# Editing a minibinder against a bacterial ABM domain-containing protein

The target is a bacterial ABM domain-containing protein: MAGIVVVVAYRPKPGHEAELLELVRGRVPTLRKESLVTDRVPVIMRAKDGTIIEVSEWKSQQAIEEAHKNPRVLAMWDKFFSVCDCVPLKTVPEAETMFAGFEPIPTPPAEGMPTTEPLR

The starting minibinder is: SEEERQKAIAESKEIQADLEELRREVKLAKAGGEGKTKYSAKQRRTKFNVARMKVLHVEAYVARNGLSSEGVEELKKELAELEEELKNQ

Folding the sequences together gives this model.
Amino acid sequence: MAGIVVVVAYRPKPGHEAELLELVRGRVPTLRKESLVTDRVPVIMRAKDGTIIEVSEWKSQQAIEEAHKNPRVLAMWDKFFSVCDCVPLKTVPEAETMFAGFEPIPTPPAEGMPTTEPLR
Amino acid sequence: SEEERQKAIAESKEIQADLEELRREVKLAKAGGEGKTKYSAKQRRTKFNVARMKVLHVEAYVARNGLSSEGVEELKKELAELEEELKNQ
């Protein structure tokens, strides 16, 4: 099954900018823990209007469909909808230019990595 | 492809059924039947959010595969109507 690279734009509701950022930084780690996304390191960025954009890769269309039935993913999406609106990428003003530039947001370390050194 | 079209139809039908159930639950709650609903107000909001995410994913799927968006547009209308009803919970 081929992977699917997606670009998602989240526009924070007023006063929820910091909470949205933390949710986005946790999104791929959550999905990876559920084996729904590839090892591709996500790219997270912020537009001038505060919209957060993430580029990531689902393992497959089937993985997306399985996410609809995963209680941990559903709980995550419920939090997202409480703090932001998912918006079409074209609504982000930078997207009107050939060389759209954004503020970089550091990608967090892989979630679930044990602090105990593995016996490798 | 025909497999892609059938998958989109199947997903849309599943979402439609979910929205129909949710609509019945919201109508019952608003008619004073909150004690008779299957889902709490919080659960109804969560189910709405899940349905919304499913519609967004089907929209992306039909666009990516060059399929008709007519069914998705109908689902989006139903989402908008139901969202308005949910505001009064």

None of these binders has been made or tested, so every structure and binding outcome here is a computed prediction.

Design 1. The edit is E11K, in the binder's first helix, where E11 sits close to another negative charge, the target's E65. The complex is predicted to be much tighter than with the starting design. K11 forms a salt bridge with E65, while the binder's K7 gives up its own bridge to that residue. The likely reason for the gain is that one position switches from repelling E65 to attracting it. E11K is carried forward.

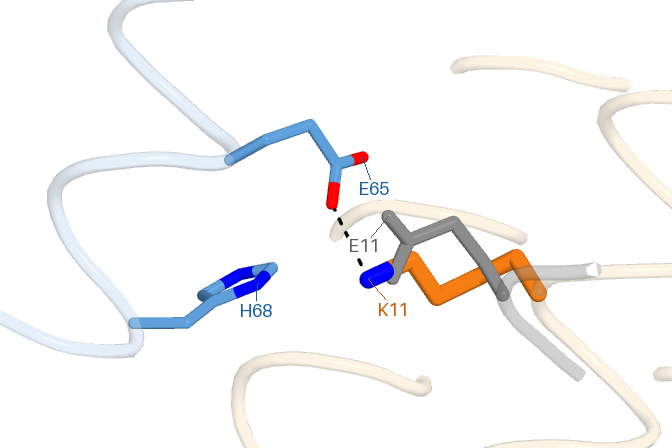
E11K beside the target's E65 and H68, with the old side chain in gray, the new one in orange and target residues in blue. Dashes in these pictures mark polar contacts in a single prediction; a bond that most other predictions lack is treated as absent in the text.

Design 2. V50T and V58L come together in the binder's second helix. V50 rests against the target's L74, while V58 has no lasting contact with the target. Relative to the best design so far, the pair makes the predicted interaction stronger. T50 still rests against L74, and L58 finds no steady partner. Threonine keeps valine's compact shape and adds a hydroxyl, which may suit a partly exposed site, and leucine generally favors a helix more than valine does. The contacts don't reveal which edit matters, and both are kept.

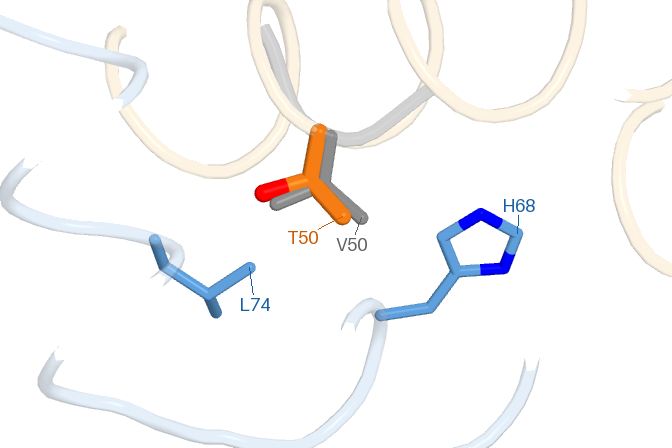
V50T with the target's H68 and L74.

Design 3. The edit is T50M, replacing the threonine that lies against the target's L74. The expected effect is a much looser hold on the target. M50 also touches L74, so a lost partner doesn't explain the drop. Possibly this spot fits a short, branched side chain such as valine or threonine and has trouble accommodating a long, flexible one. T50 stays.

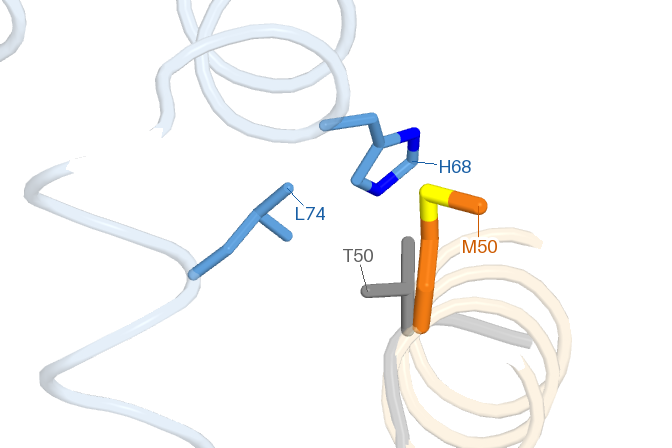
T50M with the target's H68 and L74.

Design 4. T46K and N49M change two second-helix residues that each hydrogen-bond to the target's D78. T46 also nestles against D78, and N49 against the target's F81. Predicted binding deteriorates sharply versus the best design so far. K46 only grazes D78, M49 keeps just the F81 contact, and the binder's R52 comes away from F81. Losing the hydrogen bonds is the likely cost, though it can't be divided between the edits. A positive charge near an aspartate does not guarantee a salt bridge. Neither edit is kept.

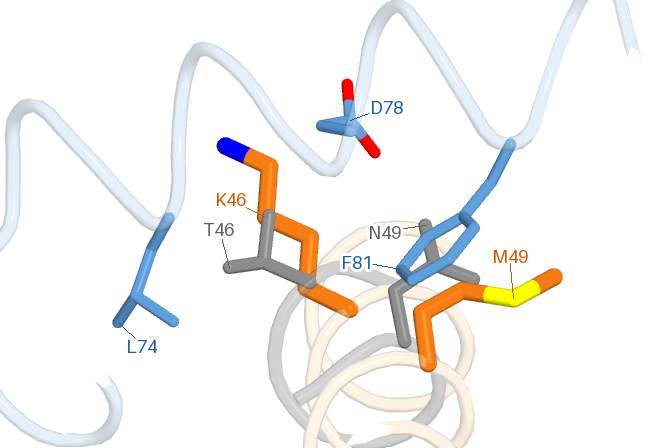
T46K and N49M with the target's L74, D78 and F81.

Design 5. R45M replaces a second-helix arginine that only brushes the target's D78. The modelled complex is about as tight as with the best design so far. M45 brushes D78 just as lightly, which suggests that the arginine's charge is too peripheral to contribute much. R45 stays.

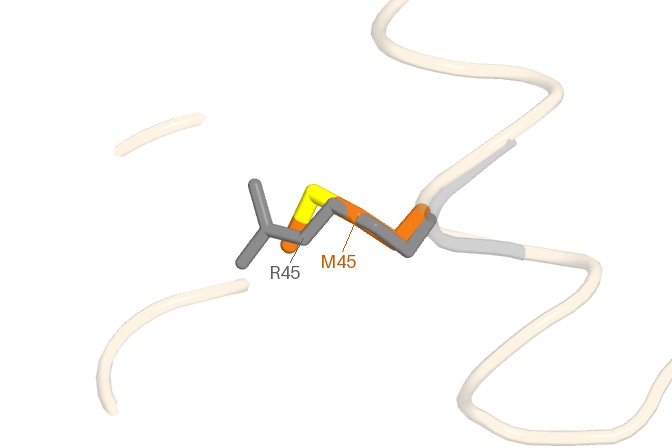
R45M, with no target residue near enough to be drawn.

Design 6. L56Y changes a second-helix leucine that leans on the target's C86. Compared with the best design so far, the edit strengthens the computed interaction. Y56 keeps the C86 contact and also reaches the target's F81. A broad aromatic ring probably covers this nonpolar patch more fully than leucine can. L56Y is carried forward, joining E11K, V50T and V58L.

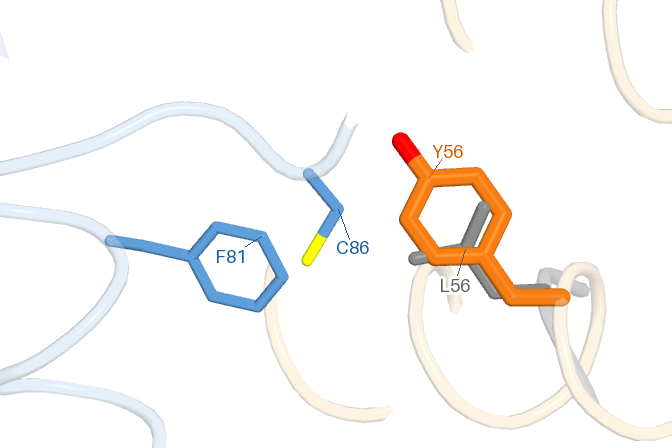
L56Y with the target's F81 and C86.

Design 7. The edits are V26A in the first helix and Y61R in the second. V26 makes no steady contact with the target, and Y61 lies against the target's Q61. The predicted hold is neither tighter nor looser. A26 remains out of contact, while R61 keeps touching Q61 and adds a salt bridge to the target's E65. That bridge may be worth little because the binder's K11 already pairs with E65, although the two edits could also offset each other. Neither is kept.

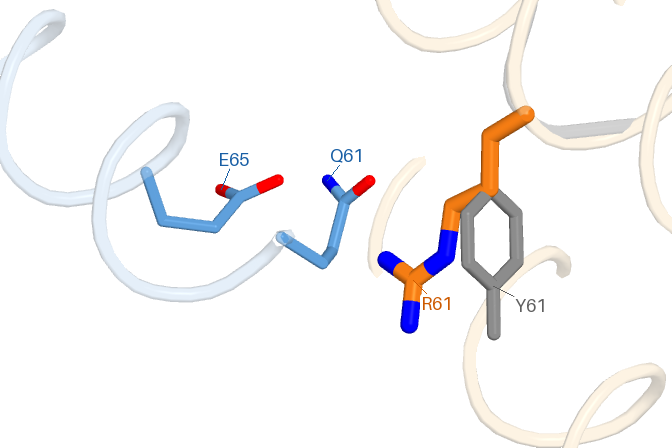
Y61R with the target's Q61 and E65.

Design 8. H57V replaces a second-helix histidine that fits against the target's I64, H68 and W77 and hydrogen-bonds to H68. Modelled binding falls far below that of the best design so far. V57 still touches I64 and H68, but it cannot form the hydrogen bond and no longer reaches W77. The binder's K11 also loses its close packing with the target's E65 and its hydrogen bond to H68. Histidine seems to supply both the reach of a flat ring and a well-placed polar atom, and it may help position its neighbors too. H57 stays.

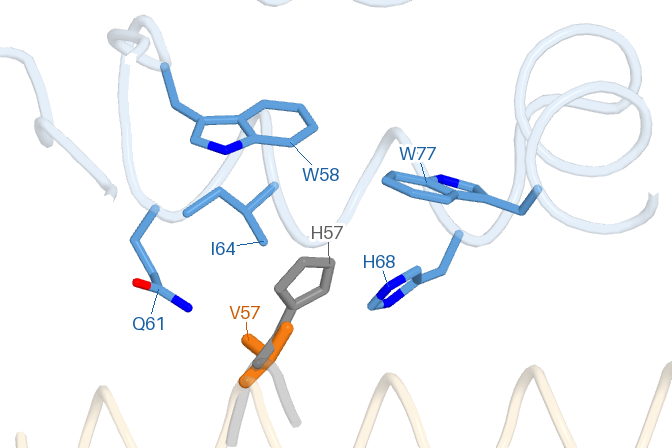
H57V among the target's W58, Q61, I64, H68 and W77.

Design 9. L58A trims the leucine introduced in design 2, which has no steady partner on the target. The complex is expected to be about as tight as with the best design so far. A58 has no partner either, and the hydrogen bond from the binder's K11 to the target's H68 disappears at no evident cost. A large side chain appears unnecessary at 58, which hints that V50T was the useful half of design 2, though it doesn't prove it. L58 stays.

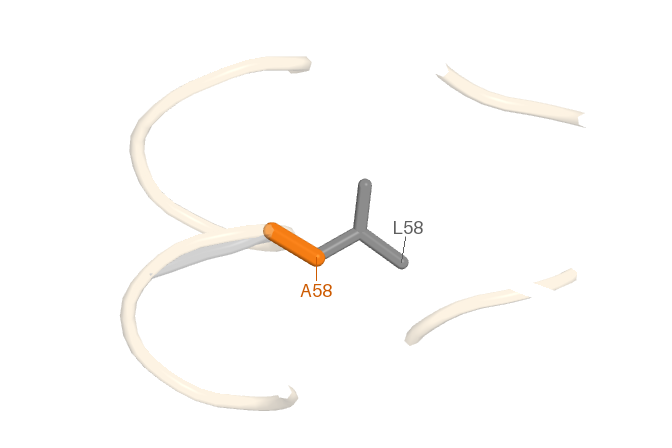
L58A, with no target residue close enough to show.

Design 10. N49L changes the asparagine that hydrogen-bonds to the target's D78 and touches its F81. Relative to the best design so far, the edit makes the predicted interaction much weaker. L49 still touches F81, but the hydrogen bond is gone. Nearby packing is lost too, as the binder's T46, T50 and R52 ease off the target's D78, L74 and F81, respectively. Leucine is close to asparagine in size, so the missing amide is the likely cause, and its bond to D78 may help seat this whole stretch of helix. N49 stays.

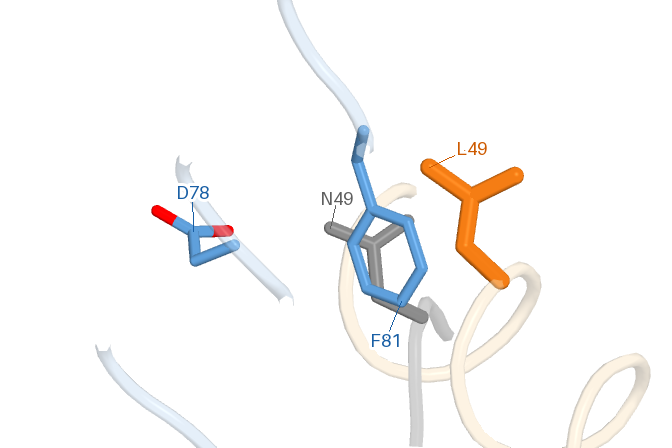
N49L with the target's D78 and F81.

Design 11. The edit is S12L, at a first-helix serine with no lasting target contact. The computed hold on the target is essentially unchanged. L12 doesn't engage the target either, even though it is next in sequence to the binder's K11. Extra nonpolar surface presumably offers little when there is nothing to bury it against. S12 stays.

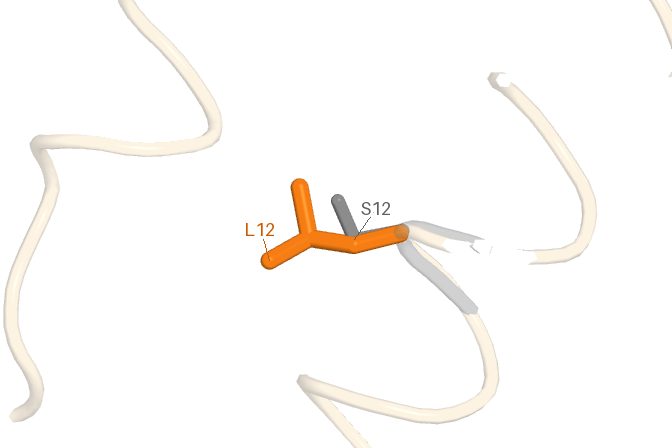
S12L, with no target residue within drawing range.

Design 12. N49V and R64Q come together in the second helix. N49 hydrogen-bonds to the target's D78 and touches its F81, while R64 lies against the target's I4 and hydrogen-bonds to its Q61. Predicted binding worsens greatly versus the best design so far. V49 touches the target's W77 and F81 but has no bond to D78. Q64 loses the Q61 bond and only skims I4, and the binder's Y56 slips off F81. The result fits the idea that position 49 needs its polar group, but the shorter side chain at 64 may share the blame. Both edits are dropped.

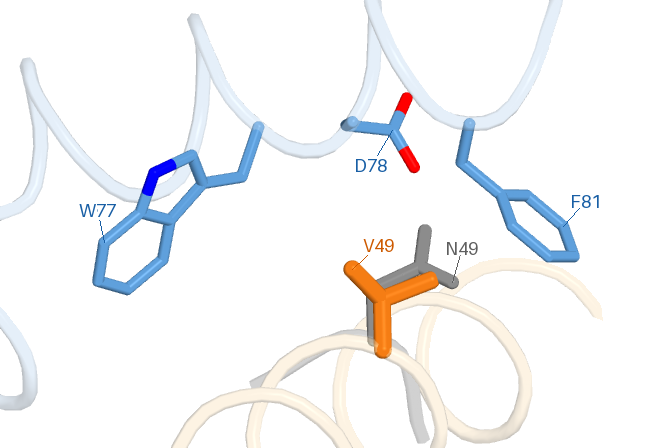
N49V with the target's W77, D78 and F81.

Design 13. Y61F removes the hydroxyl from the tyrosine that rests on the target's Q61. The complex is predicted to be no tighter or looser than with the best design so far. F61 rests on Q61 as well, so the hydroxyl seems dispensable. Together with design 7, this suggests that several large side chains can provide the contact. Y61 stays.

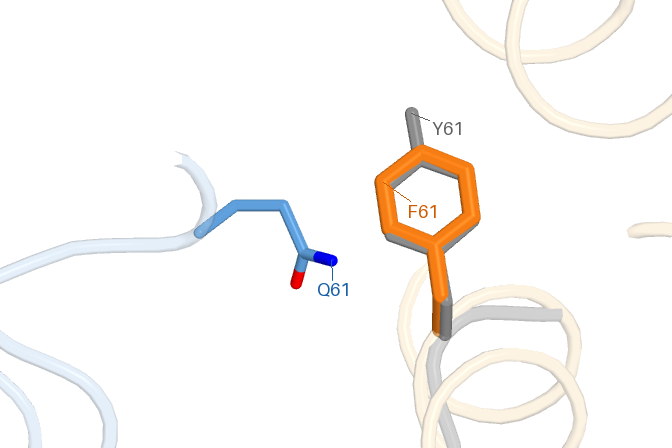
Y61F with the target's Q61.

Design 14. H57I returns to the histidine that touches the target's I64, H68 and W77 and hydrogen-bonds to H68. Set against the best design so far, the edit leaves the modelled interaction far weaker. Like valine, I57 keeps I64 and H68 but loses W77 and the hydrogen bond. Once again the binder's K11 loses its packing with the target's E65 and its bond to H68. One more carbon doesn't rescue the site, probably because a branched hydrocarbon has neither the shape nor the polarity of the histidine ring. H57 stays.

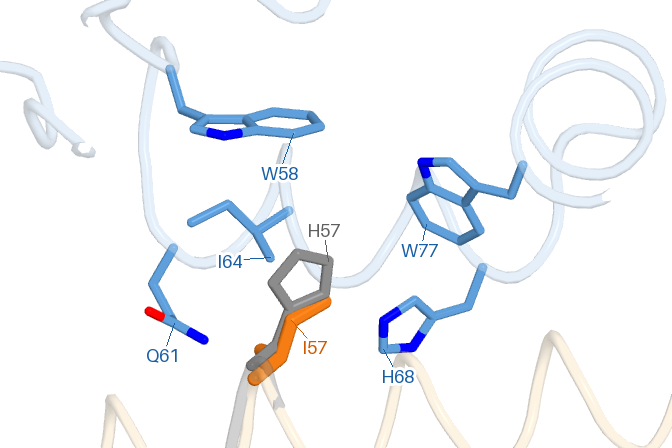
H57I among the target's W58, Q61, I64, H68 and W77.

Design 15. The edits are R52L and H57I. In the second helix, R52 lies against the target's F81, and H57 sits among its I64, H68 and W77. The expected effect is a far looser hold. The binder can't be placed on the target with any confidence, so there are no new contacts to interpret. H57I alone already carries a large predicted penalty and could account for this one, which leaves the effect of R52L unknown. Neither edit is kept.

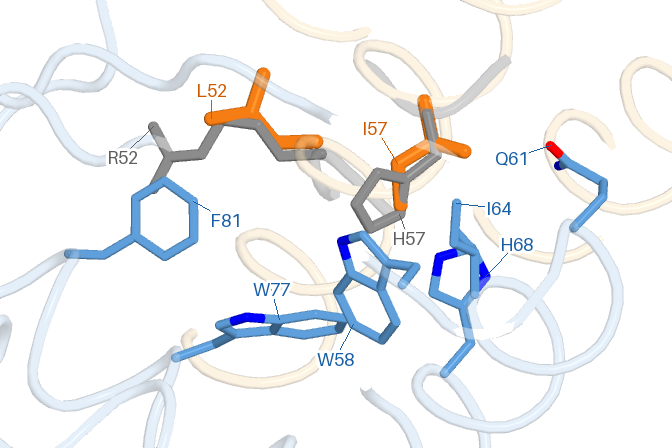
R52L and H57I with the target's W58, Q61, I64, H68, W77 and F81.

Design 16. Y56F removes the hydroxyl from the tyrosine that spans the target's F81 and C86. Predicted binding holds steady versus the best design so far. F56 touches both residues, which supports the idea that the gain over leucine comes from the aromatic ring. Y56 stays.

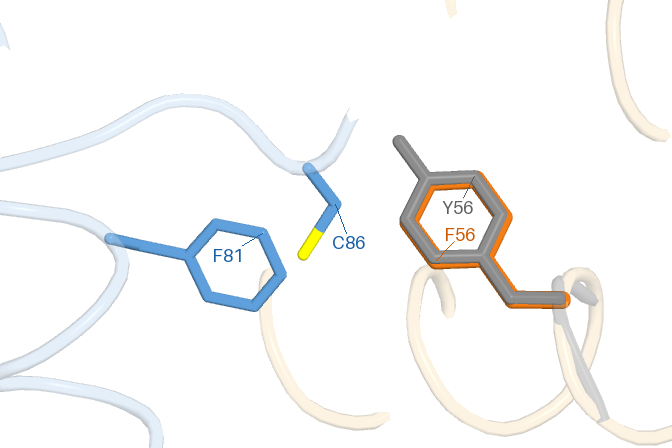
Y56F with the target's F81 and C86.

The best design overall is design 6, which carries E11K, V50T, L56Y and V58L. It is predicted to bind far better than the starting design, and its interface is modelled with confidence.

Its sequence is: SEEERQKAIAKSKEIQADLEELRREVKLAKAGGEGKTKYSAKQRRTKFNTARMKVYHLEAYVARNGLSSEGVEELKKELAELEEELKNQ

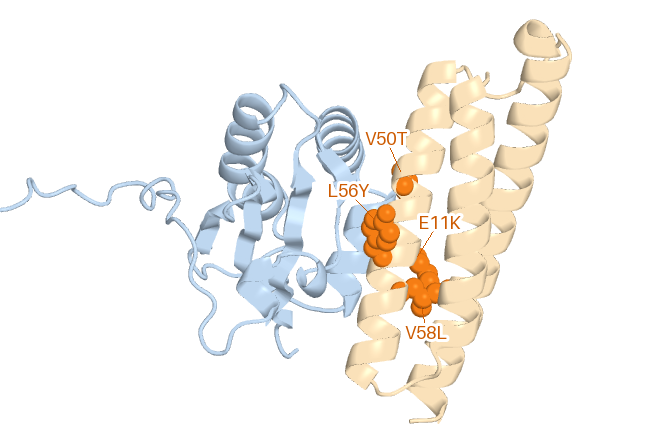
The whole final complex, with the target in pale blue, the binder in pale orange and the side chains that differ from the start as orange spheres.

So what does this target want from a binder? The predictions favor an interface carried mainly by the second helix, with precisely placed polar groups set among nonpolar contacts. They favor histidine at binder position 57, where it fits against the target's I64 and W77 and hydrogen-bonds to its H68. They also favor asparagine at 49, which joins the binder's T46 in bonding to the target's D78. Position 56 does best with an aromatic ring, either tyrosine or phenylalanine, across the target's F81 and C86. Position 50 suits a compact side chain such as threonine against the target's L74. From the first helix, lysine at 11 complements the target's E65.

The binder's R52, M53, K54 and R64 also line the modelled interface, but like T46 they are never edited alone, so their individual worth is unknown. Binder positions 12, 45, 58 and 61 look tolerant of the edits tried.

The predictions argue against a negative charge facing the target's E65, a long side chain like methionine at binder position 50, and aliphatic replacements at 49 or 57. Such replacements can keep touching the target, but every design that trades away the hydrogen bond at either position is predicted to bind much more weakly.